The starting design was a 93-residue helical minibinder against small ribosomal subunit protein uS9 from Bacteroidota. None of these binders was made or assayed; structures and outcomes alike are predictions.

Target sequence: METIINAVGRRKAAVARVYLFKAVSSTPSILINGRNLDQYFPIKELAAKVTDPINTVETGKNYDVKITVNGGGLKGQAEAIRMGISRALVKANADDRKPLKEKKFLTRDAREVERKKFGKRKARRSTQFSKR

Starting design: SEEAARDQAIVNRMWGLHGEAMQPGVDLKRVVRRMIRAAEKLAKKFPSLRRALERLREVLRGGSKAEMREAVEEIRIRAYLAVRRAIERRARQ

The binder laid helices 1 and 4 against the target's strands. On helix 1, Trp15 nestled among target Tyr19, Phe21, Leu31 and Lys66, and His18 hydrogen-bonded to target Thr68. On helix 4, Glu73, Arg76 and Ile77 gathered around target Tyr19, Tyr80 and Leu81 covered target Phe21, and Arg84 reached target Glu2.

## Gly19→Ala

Gly19→Ala, in helix 1, ranked better than the start and became the running best. Glycine had only grazed target Asn33 and Thr68, whereas alanine rested against Asn33. Binder Glu73 also gained a salt bridge to target Arg17. The added methyl probably filled a small gap, and may have steadied the helix.

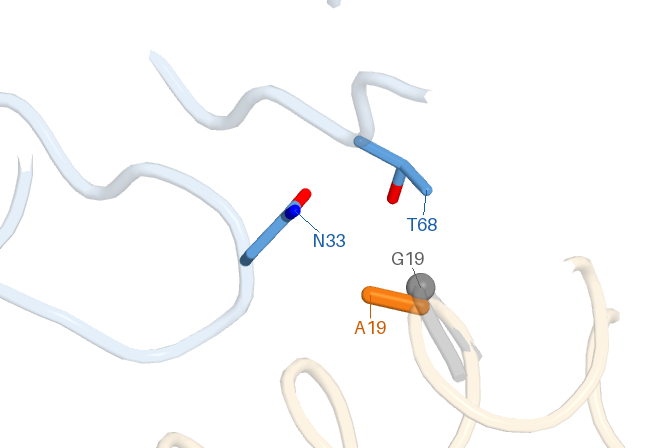
Gly19→Ala, with the old residue in gray, the new one in orange, and target Asn33 and Thr68 in blue. These views use one predicted model apiece and draw its polar contacts as dashes; only those that persist from model to model count as bonds in the text.

## Trp15→Ala

The Trp15→Ala mutant scored far below the running best. The tryptophan had spanned target Tyr19, Phe21, Leu31 and Lys66, and without it the binder could not be placed reliably. A methyl presumably could not replace a broad ring over that largely nonpolar surface.

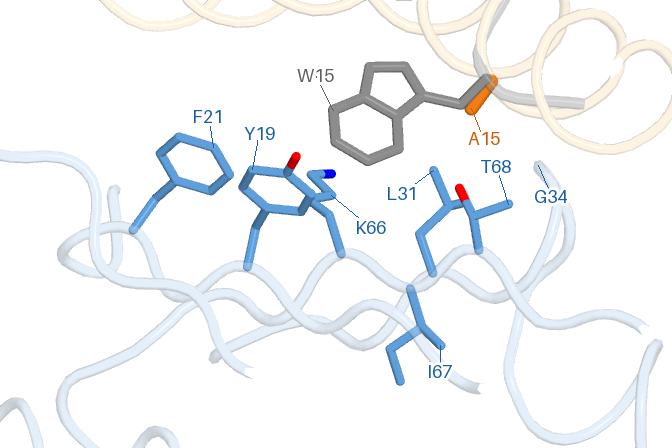
Trp15→Ala overlaid on the earlier pose, with target residues including Tyr19, Phe21, Leu31 and Lys66.

## Arg84→Ser

With Arg84→Ser in helix 4, the design ranked lower. Arginine had formed a salt bridge with target Glu2, hydrogen-bonded to the backbone of target Lys22, and lain along target Phe21, Lys22 and Val24. Serine merely brushed Val24, apparently lacking both the reach and the charge for this site.

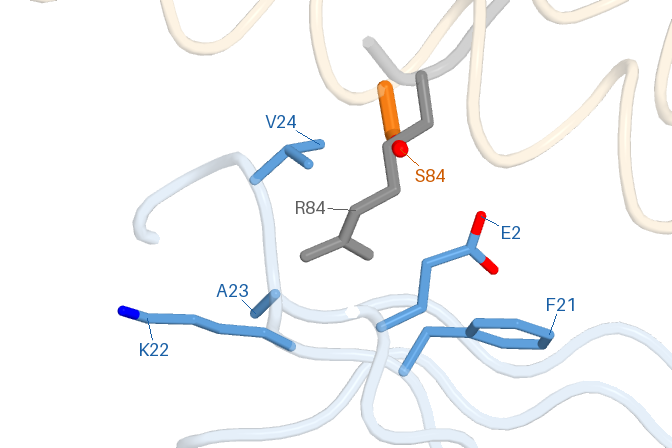
Arg84→Ser beside target Glu2, Phe21, Lys22 and Val24.

## Arg84→Glu

Arg84→Glu ranked far worse than the running best. No dependable pose emerged, so the new contacts were unknown. Glutamate could not donate arginine's hydrogen bond to the target backbone, and it likely turned the attraction to target Glu2 into repulsion.

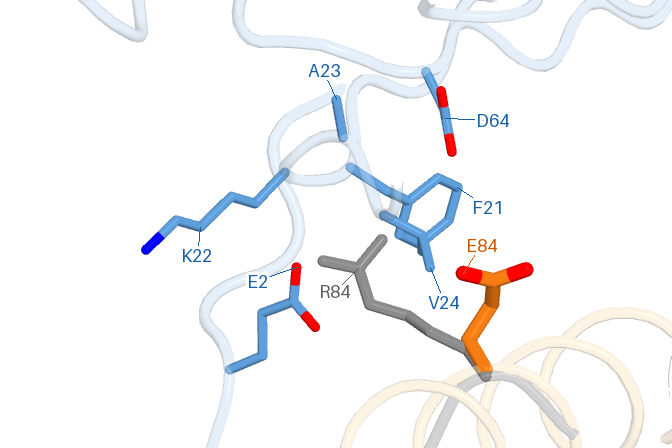
Arg84→Glu overlaid on the earlier pose, near target Glu2, Lys22, Val24 and Asp64.

## Glu73→Trp

Glu73→Trp, in helix 4, scored below the running best. The salt bridge to target Arg17 gave way to a glancing contact with target Tyr19. The large ring seemed to find too little packing to make up for the polar side chain it displaced.

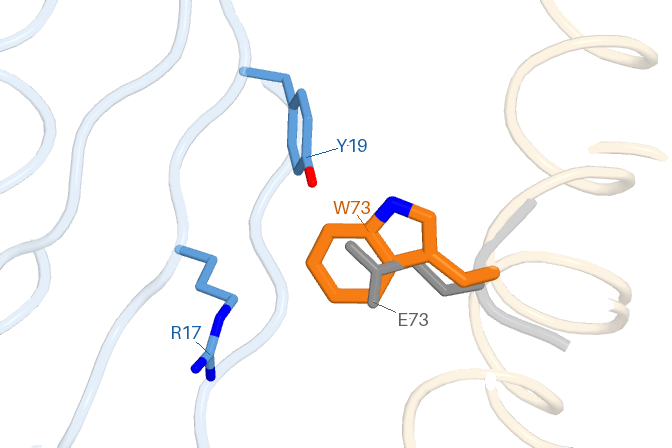
Glu73→Trp with target Arg17 and Tyr19.

## Asn12→Gln

The helix 1 edit Asn12→Gln ranked worse. Glutamine kept asparagine's contact with target Leu31, and also met target Gly34 and hydrogen-bonded to its backbone. These added contacts did not explain the decline.

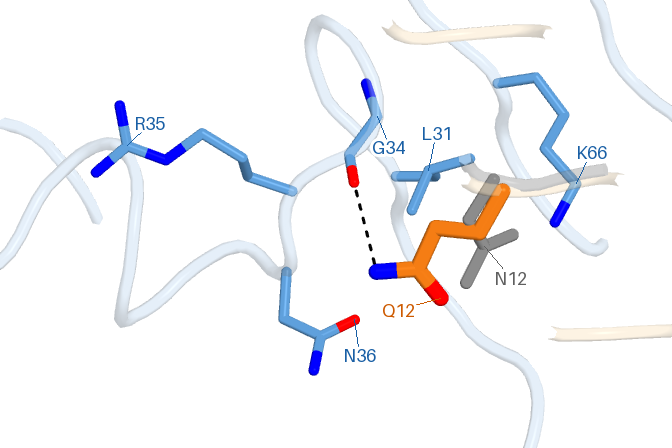
Asn12→Gln among target residues including Leu31, Gly34 and Lys66.

## Arg84→Ile

Arg84→Ile put the design far below the running best, and its position on the target was uncertain. Isoleucine offered hydrocarbon, but could form neither arginine's salt bridge with target Glu2 nor its hydrogen bond to target Lys22. Those losses probably contributed.

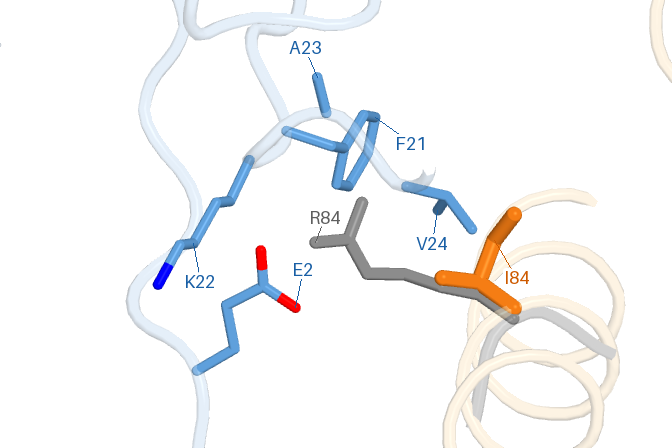
Arg84→Ile overlaid on the earlier pose, beside target Glu2, Phe21, Lys22 and Val24.

## Ile77→Asn

The Ile77→Asn mutant, edited in helix 4, ranked far lower. Isoleucine had pressed against target Tyr19, while asparagine held no lasting contact, and binder Glu73 lost its salt bridge to target Arg17. The tyrosine ring appeared to need a nonpolar partner here.

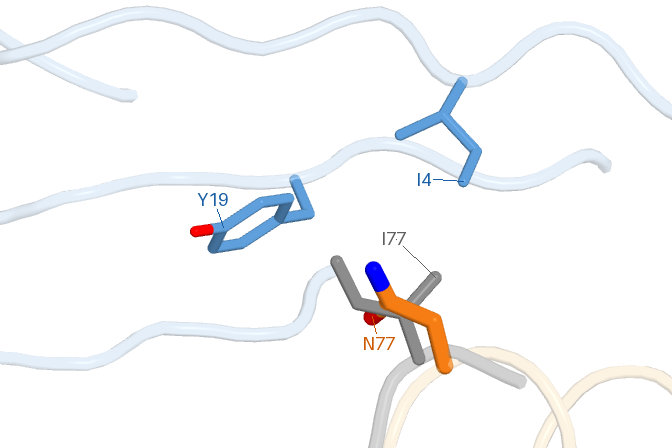
Ile77→Asn with target Ile4 and Tyr19.

## Arg84→Phe

Arg84→Phe ranked far worse and gave no trustworthy pose. Like serine, glutamate and isoleucine, phenylalanine lacked a positive, hydrogen-bonding tip for target Glu2 and the Lys22 backbone. Together these mutants suggested that the site depended on that chemistry, which bulk could not replace.

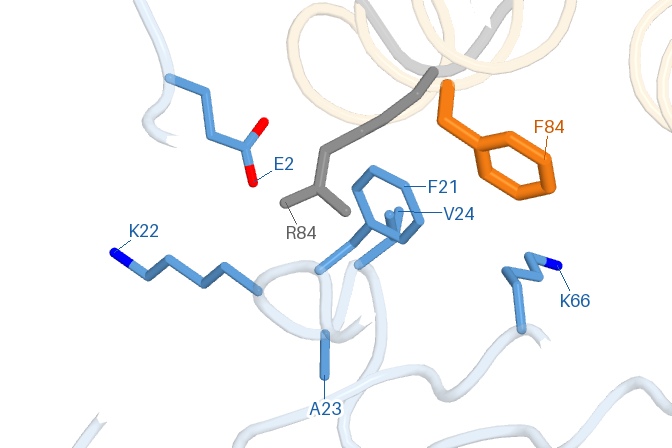
Arg84→Phe overlaid on the earlier pose, near target Glu2, Phe21, Lys22 and Val24.

## Gln23→Glu

Gln23→Glu, in the loop after helix 1, ranked higher and joined Ala19 in the running best. Glutamine had skimmed target Asn70; glutamate settled against it and formed a hydrogen bond, plausibly because a carboxylate is a good acceptor for an amide. Binder Ala19 also closed onto target Thr68. The salt bridge from binder Glu73 to target Arg17 disappeared, suggesting that it was dispensable in this design.

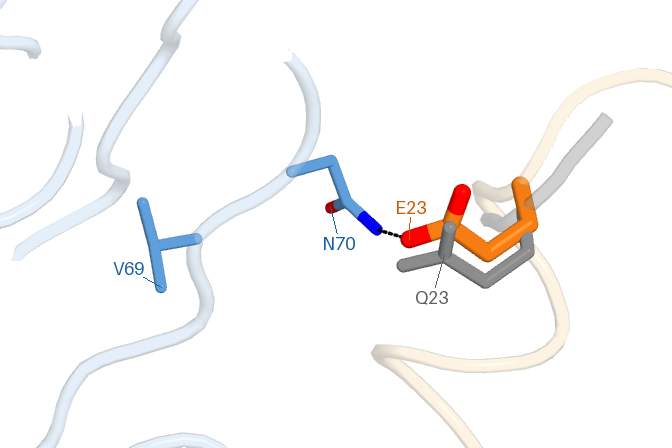
Gln23→Glu beside target Val69 and Asn70.

## Arg78→Lys

Arg78→Lys, in helix 4, ranked about level with the running best and was not kept. Neither side chain engaged the target consistently in this comparison, and the positive charge was preserved.

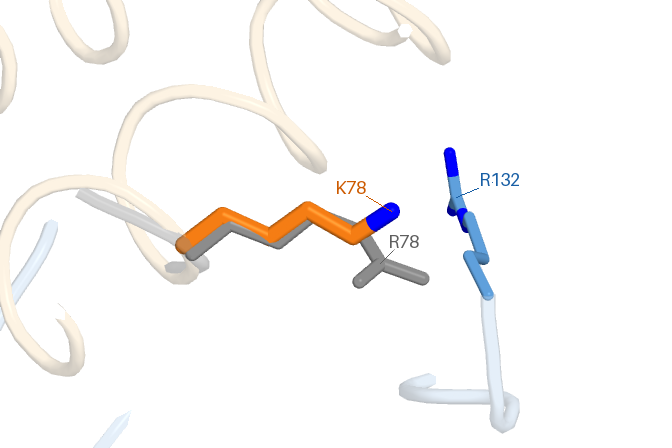
Arg78→Lys with target Arg132.

## Arg76→Met

The helix 4 edit Arg76→Met scored above the running best and was carried forward with Ala19 and Glu23. Arginine had hydrogen-bonded to target Tyr19 at the start, but by this stage lay only loosely against target Tyr19 and Thr68. Methionine packed against the tyrosine, as did binder Glu73, and binder Ile77 gained contacts with target Ile4 and Phe21. A flexible, uncharged side chain probably let the helix sit more snugly on this nonpolar patch.

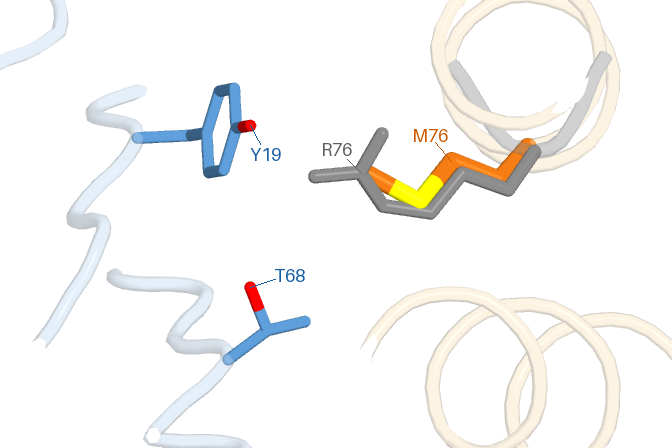
Arg76→Met with target Tyr19 and Thr68.

## Met35→Gln

Met35→Gln, in helix 2, left the ranking essentially unchanged and was set aside. Neither residue made a stable contact with the target. Binder Ile77 lost touch with target Ile4, at no evident cost.

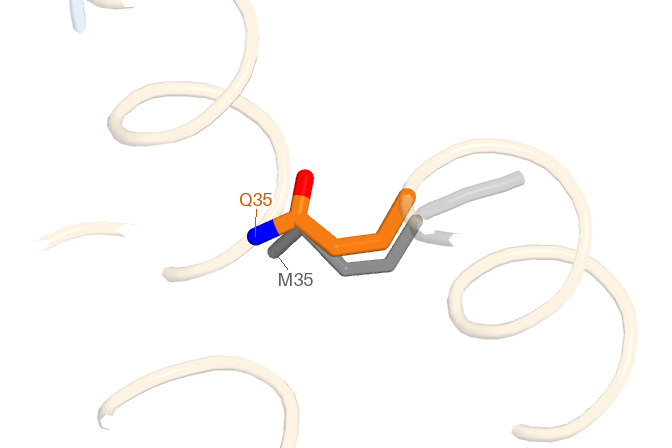
Met35→Gln, with no target residue near enough to draw.

## Val26→Ala

The loop edit Val26→Ala scored about the same as the running best, which kept its valine. Both residues stayed off the interface, so trimming the side chain likely mattered little.

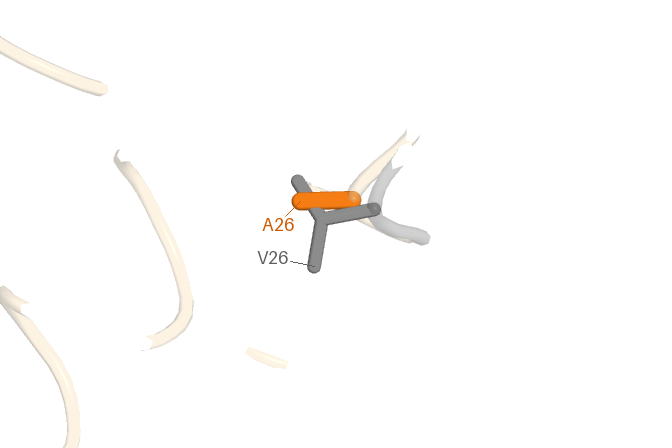
Val26→Ala, with the old binder overlaid on the new pose and no target residue within drawing range.

## Gly16→Ala

Gly16→Ala, in helix 1, ranked on a par with the running best and was not adopted. Like glycine, alanine only grazed target Asn33 and Gly34. A backbone hydrogen bond to target Asn70 shifted from binder Ala19 to Met22, and binder Trp15 lost contact with target Leu31. Unlike the methyl at binder position 19, this one gained no packing of its own.

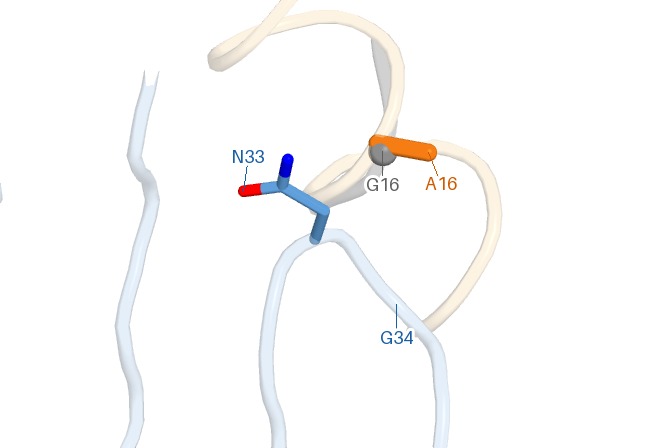
Gly16→Ala beside target Asn33 and Gly34.

## Trp15→Gln

With Trp15→Gln, the design ranked far lower. Glutamine touched target Asn33, Gly34 and Lys66 and hydrogen-bonded to Lys66 and the Ile67 backbone, but gave up tryptophan's contacts with target Tyr19, Phe21 and Leu31. Binder Ala19 also lost its hold on target Thr68 and Asn70, as did binder Met22 on target Arg17. As with alanine, losing the aromatic cover was the likely cause, and new hydrogen bonds did not compensate.

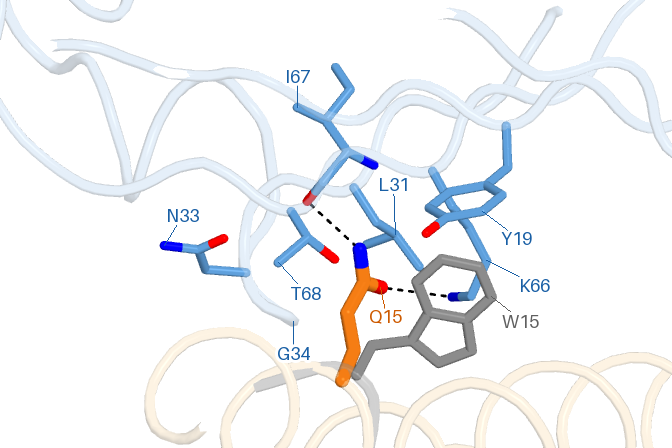
Trp15→Gln among target residues including Tyr19, Leu31, Asn33, Gly34, Lys66 and Ile67.

## The final design

The overall best combined Gly19→Ala, Gln23→Glu and Arg76→Met. It ranked far better than the start, and its interface was predicted with confidence.

Final sequence: SEEAARDQAIVNRMWGLHAEAMEPGVDLKRVVRRMIRAAEKLAKKFPSLRRALERLREVLRGGSKAEMREAVEEIMIRAYLAVRRAIERRARQ

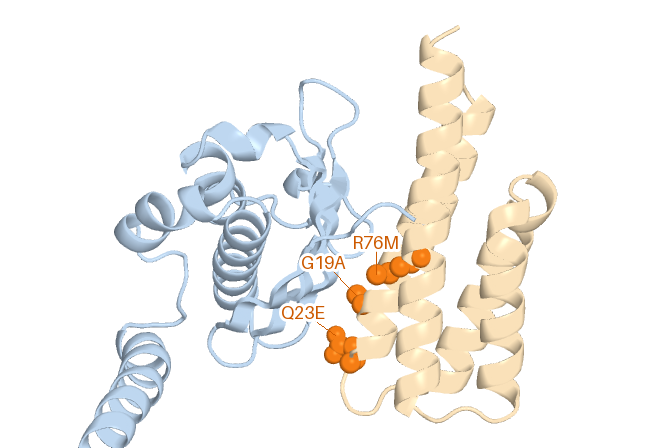
The whole final complex, with the target in pale blue, the binder in pale orange, and the side chains from Gly19→Ala, Gln23→Glu and Arg76→Met as orange spheres.

## What this target wants

The predictions favored nonpolar cover over target Tyr19, Phe21 and Leu31: a broad aromatic ring at binder position 15, isoleucine at 77, and methionine over arginine at 76. Binder Tyr80 and Leu81 also covered target Phe21, and binder His18 hydrogen-bonded to target Thr68, but these three were never edited.

Around that patch, they favored closely matched partners: binder Arg84 for target Glu2 and the Lys22 backbone, binder Glu23 for target Asn70, and the small methyl of binder Ala19 against target Asn33 and Thr68.

They disfavored small or polar replacements for binder Trp15, a polar residue at 77, and every substitute tried for Arg84, along with tryptophan at 73 and glutamine at 12. Edits at binder positions 16, 26, 35 and 78 made little difference. Extra hydrogen bonds alone did not ensure better predicted binding, least of all when they replaced aromatic packing.